The target is a bacterial DUF4258 domain-containing protein. Its binding site spans a set of strands, the neighbouring loops and one side of a helix, mixing hydrophobic surface with several charged side chains.

Target sequence: MSFYISRHAAEKLQQRRIPEDLLDAVLQNPQQIIDDSDGAKIYQSQVLFPNGKLYLLRAVVYERTQPLIVSMVYKTTQISRYWRSE

The binder is a 67-residue minibinder that meets this site with its second and third helices and the loop between them.

Starting design: MSEEERILRAAEAFLEEAVRRNPGMTEGEAGLLYVREAERLGEGLDSDEFPRLVLREYNRWVERRAQ

The predicted pose of the binder on its target:
Amino acid sequence: MSFYISRHAAEKLQQRRIPEDLLDAVLQNPQQIIDDSDGAKIYQSQVLFPNGKLYLLRAVVYERTQPLIVSMVYKTTQISRYWRSE
Amino acid sequence: MSEEERILRAAEAFLEEAVRRNPGMTEGEAGLLYVREAERLGEGLDSDEFPRLVLREYNRWVERRAQ
Repeated sequence: MSFYISRHAAEKLQQRRIPEDLLDAVLQNPQQIIDDSDGAKIYQSQVLFPNGKLYLLRAVVYERTQPLIVSMVYKTTQISRYWRSE
Repeated sequence: MSEEERILRAAEAFLEEAVRRNPGMTEGEAGLLYVREAERLGEGLDSDEFPRLVLREYNRWVERRAQ
């Protein structure tokens, strides 16, 4: 499965200091995929970052294109806010 | 109308022309074209909402054509 990283998402990776290999791991094997608005999905995983902190790494993925499009990427420590307990 | 709305309408017009010139274009190909054109026209925007608007408008375009 291949992904196009949008210009906006690429800029956010740099700005938010998200390693590309961690994003790739989330895209290839997400721990959760959640329905989002407007036909998008959220691929997300709890990921240990190089600084030793645990973050929820979230990618907004549009699945109706070929390749799939990653439109946004961010990380948060507010895991319980976004994590599905089921 | 907002700058974002103007950009999305221009990207849609570009997509409509591309589809007319290549009727065999798949939905997947059309979507990539639309997104990349919106990115080109929106260069310099620093808006987290714009990427969401792009996807929303493309999804609506697809639904309109599917009838």

All structures and binding effects described here are computed, and none has been measured.

## Trial 1: R36Y

What is the expected effect of R36Y relative to the starting design, our first running best? Binding is likely much impaired. On binder helix 2, R36 rests against target Y4, and with tyrosine there the model cannot place the binder reliably. A rigid ring may be a poor stand-in for arginine's flexible, charged chain, so R36 stays.

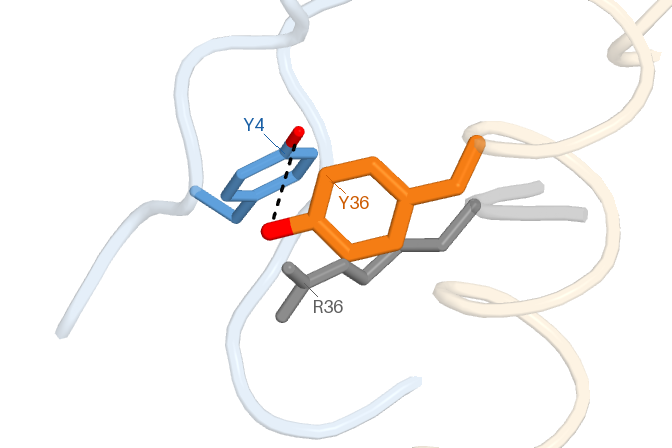
R36Y beside target Y4, with the old side chain in gray, the new one in orange and target residues in blue. The close-ups each come from a single predicted structure, whose polar contacts are dashed; the text goes by what most predictions agree on, which may be fewer bonds.

## Trial 2: L32R + D48E

Does L32R + D48E improve binding, or is it a liability? It is predicted to be a serious liability. Binder L32 nestles among target Y4, P67 and I69, while the binder's loop residue D48 hydrogen-bonds to target H8, pairs with K12 and touches M72. The variant has no dependable pose and is dropped. Putting a charge in a hydrophobic patch could explain this, but neither substitution is tested alone.

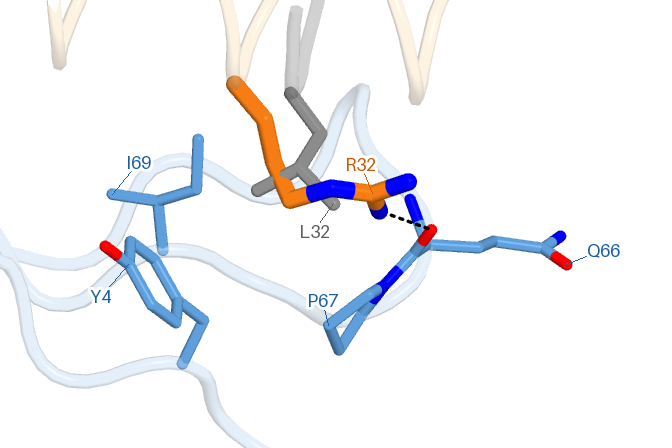
L32R with target Y4, Q66, P67 and I69.

## Trial 3: V35F

Does the V35F variant bind more tightly than the running best? Yes, it is predicted to bind far more tightly. From helix 2, valine reaches only target I69, whereas phenylalanine also reaches Y4 and S6, probably filling space that valine leaves empty. Elsewhere, binder N59 gains hydrogen bonds to target Y62 and the D38 backbone, while binder V62 eases away from target R64. V35F is carried forward.

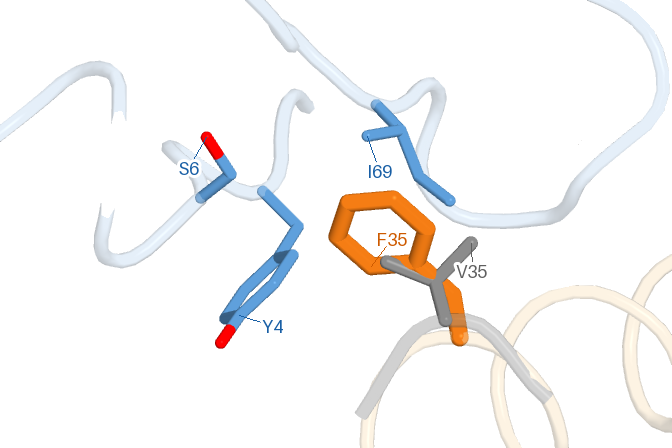
V35F with target Y4, S6 and I69.

## Trial 4: N59E

How should N59E compare with the new running best? Predicted binding is about the same. On helix 3, asparagine hydrogen-bonds to target Y62, R64 and the D38 backbone. Glutamate keeps the bond to Y62 and forms a salt bridge with R64, but loses the backbone bond. The exchange seems to balance out, and N59 stays.

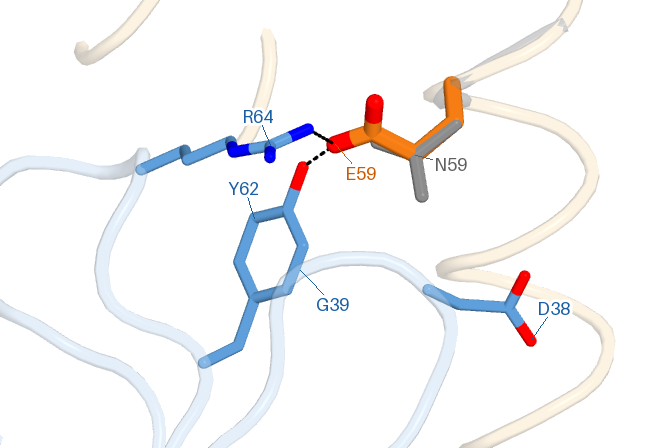
N59E with target D38, G39, Y62 and R64.

## Trial 5: E27D

Is E27D a help or a liability? Neither; it is computed to be neutral. Shortening this helix 2 side chain removes its salt bridge with target R64, while binder R52 picks up contacts with target D36 and S37. Either the bridge matters little or those contacts compensate. The running best keeps E27.

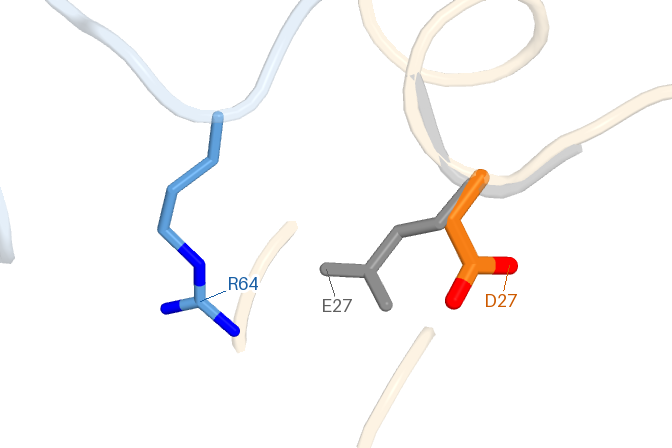
E27D with target R64.

## Trial 6: E39Q

Does E39Q tighten binding? No; predicted binding is far weaker. E39, on binder helix 2, lies against target Y4, S6 and R7, hydrogen-bonding to Y4 and the R7 backbone. Glutamine gives no trustworthy complex and is discarded. Since the two side chains are nearly the same size, the site probably depends on the carboxylate, with its charge and two acceptor oxygens.

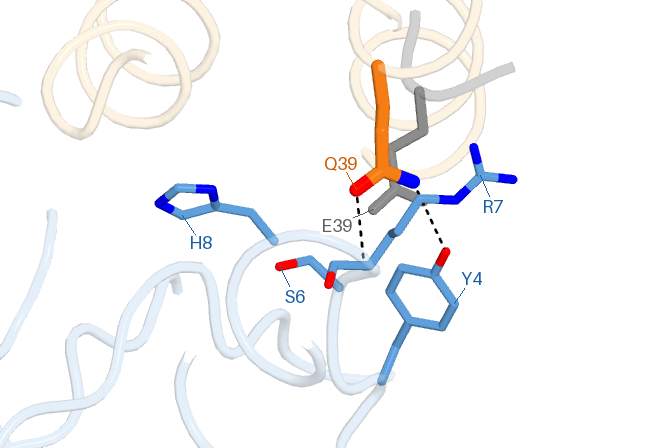
E39Q with target Y4, S6, R7 and H8.

## Trial 7: E43Q

What should we expect from E43Q, the same swap in the binder's loop? Binding is likely comparable to the running best. Although E43 forms a salt bridge with target R7 in the starting model, it only grazes R7 in the running best, as does glutamine. There seems to be little to lose, and E43 stays.

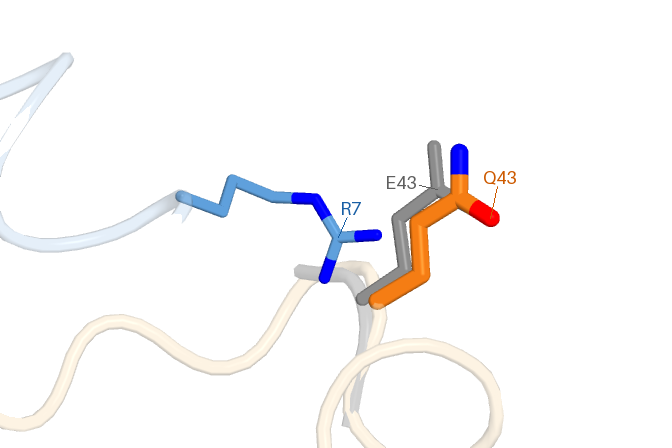
E43Q with target R7.

## Trial 8: E43A

Does E43A help or hurt? Neither, by prediction. Alanine also just brushes target R7. Removing most of the side chain has no evident cost, which suggests that this position contributes little. The running best is unchanged.

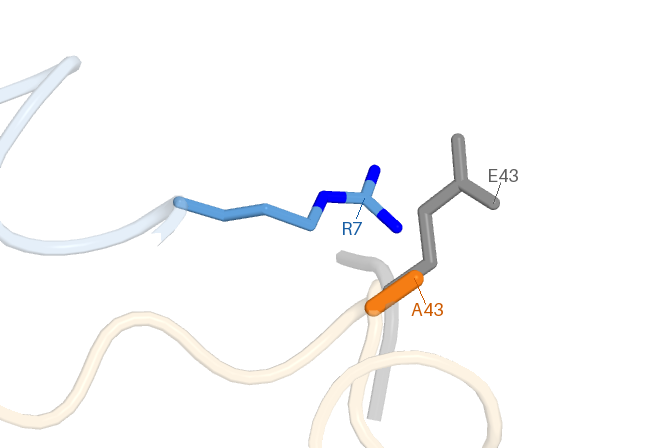
E43A with target R7.

## Trial 9: E43D + D48Y

Does the E43D + D48Y variant bind more tightly? No; modelled binding is weaker. In the binder's loop, D43 makes a salt bridge with target R7, but Y48 gives up aspartate's bonds to target H8 and K12 and only skims H8 and M72. Given the tolerance of position 43, D48Y is the likelier cause, though it is not isolated. Neither substitution is kept.

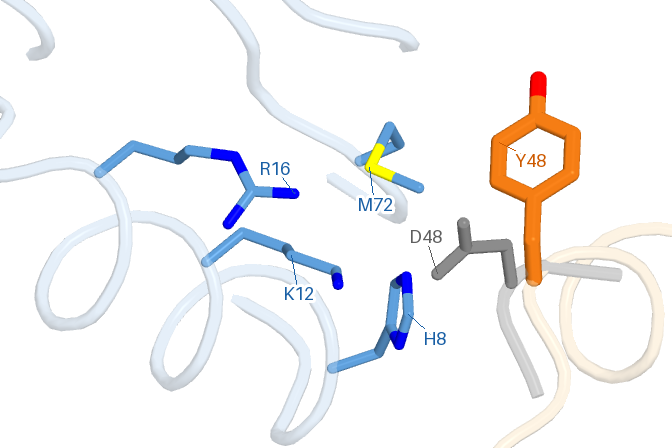
D48Y with target H8, K12, R16 and M72.

## Trial 10: F35L

How is F35L expected to fare against the running best? Binding is likely much impaired. Phenylalanine spans target Y4, S6 and I69, while leucine leaves the binder's placement uncertain. With both valine and leucine well behind, the patch appears to need a broad aromatic ring as well as hydrophobicity. F35 stays.

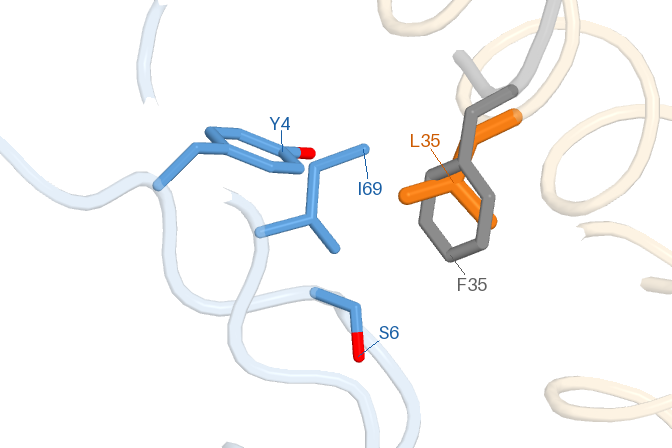
F35L with target Y4, S6 and I69.

## Trial 11: R36E

Is R36E an improvement or a liability? It is a large predicted liability. Glutamate hardly reaches target Y4, and new contacts from binder R52 to target D36 and S37 do not rescue it. Tyrosine also fares badly here, so arginine's reach, its positive charge or both may matter beside the target's ring. R36 is retained.

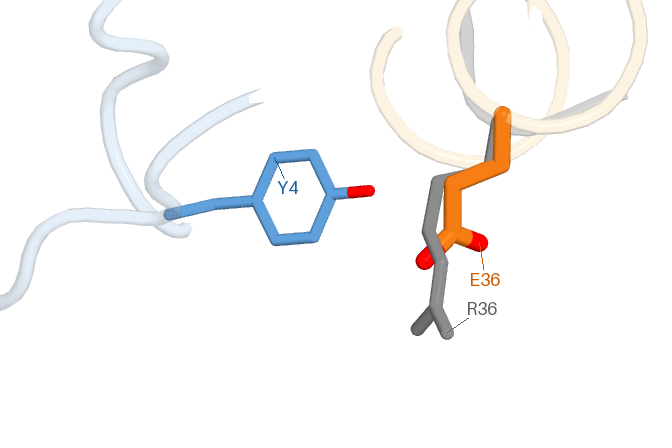
R36E with target Y4.

## Trial 12: Y58V + V62Q

Does Y58V + V62Q give tighter binding? Yes, predicted binding is tighter. On binder helix 3, Y58 and V62 make only glancing contact with target Y62 and R64, respectively. Now binder V58 sits against target Y62, and binder Q62 lies along both target residues, hydrogen-bonding to Y62 and the R64 backbone. Binder L32, L55 and N59 also gain contacts with target T65, S71 and D38, respectively. A smaller side chain near a longer polar one may let the helix settle better. The credit belongs to the pair, and both join the running best.

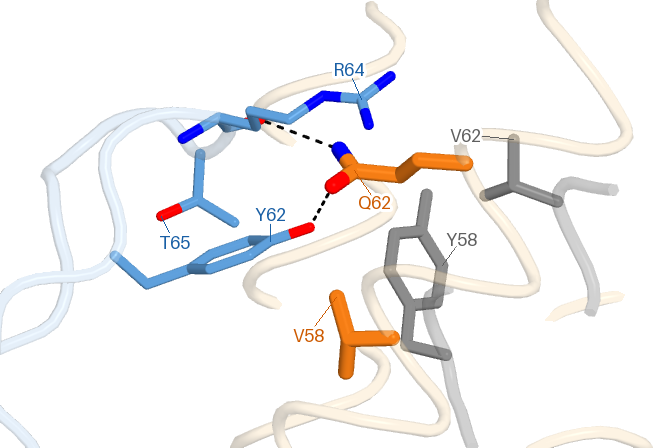
Y58V + V62Q with target Y62, R64 and T65.

## Trial 13: R52F + N59L

What is the expected outcome of R52F + N59L, both on helix 3? Binding is likely comparable. Binder R52 scarcely meets target D38, whereas F52 leans on target M72. Binder L59 fits against target D38, Y62 and R64 but lacks asparagine's side-chain hydrogen bonds. Other contacts lapse, including a salt bridge from binder E63 to target R64. New hydrophobic contact may offset these losses, and the pair is not adopted.

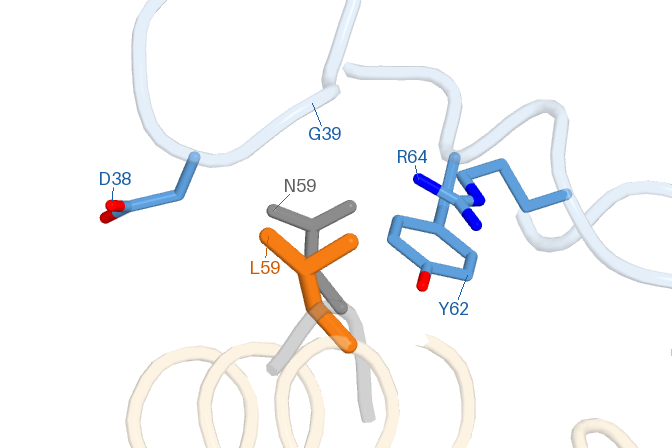
N59L with target D38, G39, Y62 and R64.

## Trial 14: Q62W

Does Q62W benefit the binder or burden it? It is predicted to be a heavy burden. Tryptophan loses glutamine's hydrogen bonds to target Y62 and the R64 backbone, keeping only a faint touch on R64. The bulky ring presumably cannot fit where a slender amide does, so binder Q62 stays.

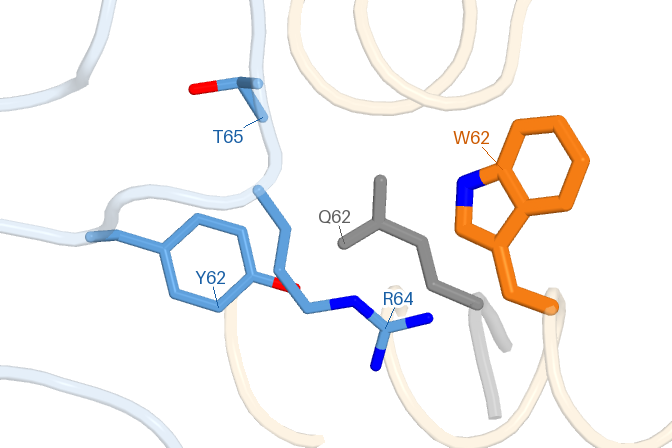
Q62W with target Y62, R64 and T65.

## Trial 15: P51A + V58I

Does the P51A + V58I variant hold the target more tightly? No, computed binding is essentially unchanged. On binder helix 3, A51 keeps proline's contact with target H8 and adds M72, while I58 meets target Y62 as valine does. Binder D46 gains a hydrogen bond to target H8 but approaches the like-charged target E11, and binder D48 loses its bridge to target K12. These shifts may cancel, and the running best stands.

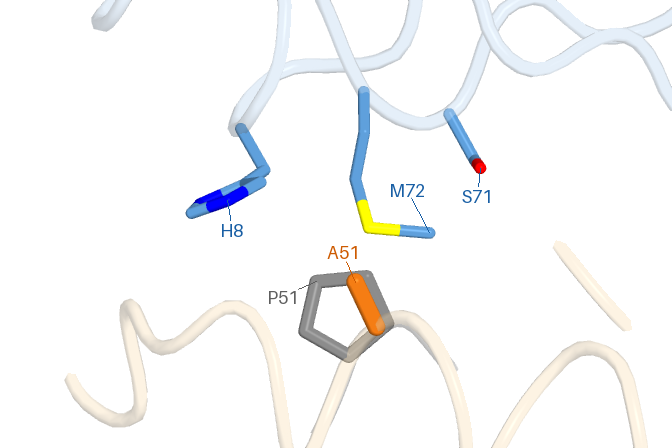
P51A with target H8, S71 and M72.

## Trial 16: F35L + E39D

Where should F35L + E39D fall relative to the running best? Binding is expected to be much impaired. Binder L35 touches target Y4 and I69 but misses S6. The shorter D39 keeps its bond to the target's R7 backbone but loses Y4 and S6. F35L alone already does large predicted damage, so the share due to E39D is unknown. Both are set aside.

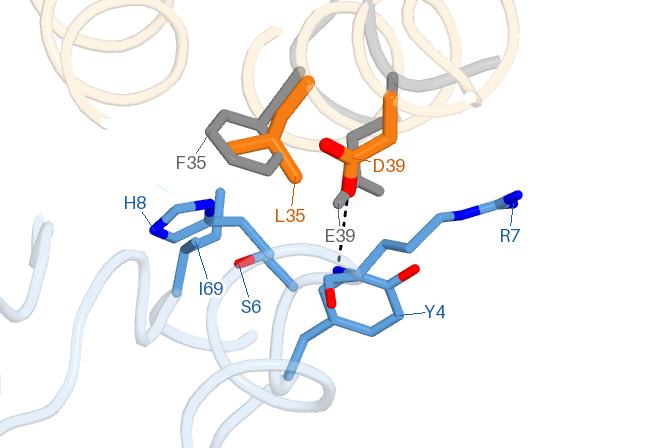
F35L + E39D with target Y4, S6, R7, H8 and I69.

## What the target wants

The best design overall carries V35F + Y58V + V62Q. It is predicted to bind far better than the start, and its interface is modelled with confidence.

Final design: MSEEERILRAAEAFLEEAVRRNPGMTEGEAGLLYFREAERLGEGLDSDEFPRLVLREVNRWQERRAQ

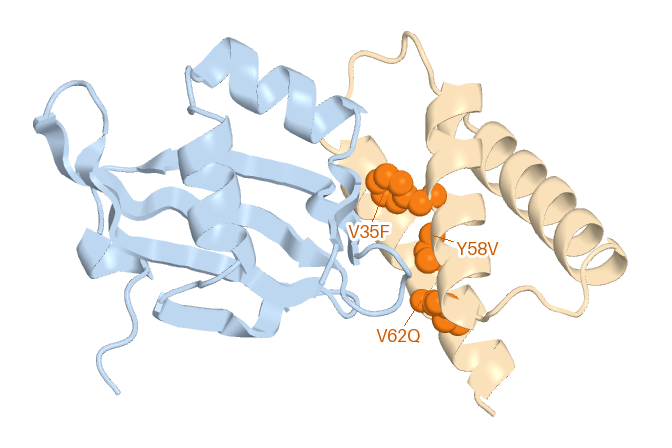
The final complex, with the target in pale blue, the binder in pale orange and side chains that differ from the start as orange spheres.

On binder helix 2, the predictions favor phenylalanine at 35 across target Y4, S6 and I69, arginine at 36 against target Y4, and glutamate at 39 linking target Y4 with the R7 backbone. They also lean toward hydrophobic leucine at 32 and, in the loop, aspartate at 48 facing target H8 and K12, though that evidence comes only from paired substitutions.

On helix 3, they favor a compact aliphatic residue at 58 together with hydrogen-bonding glutamine at 62, gathered around target Y62 and R64. Binder positions 27, 43 and 59 tolerate the single substitutions tried, and 51 and 52 tolerate theirs within pairs. An added salt bridge is no guarantee of better predicted binding. The clearest changes to avoid are losing the ring at 35, swapping arginine at 36 for tyrosine or glutamate, neutralizing 39 and placing a bulky ring at 62.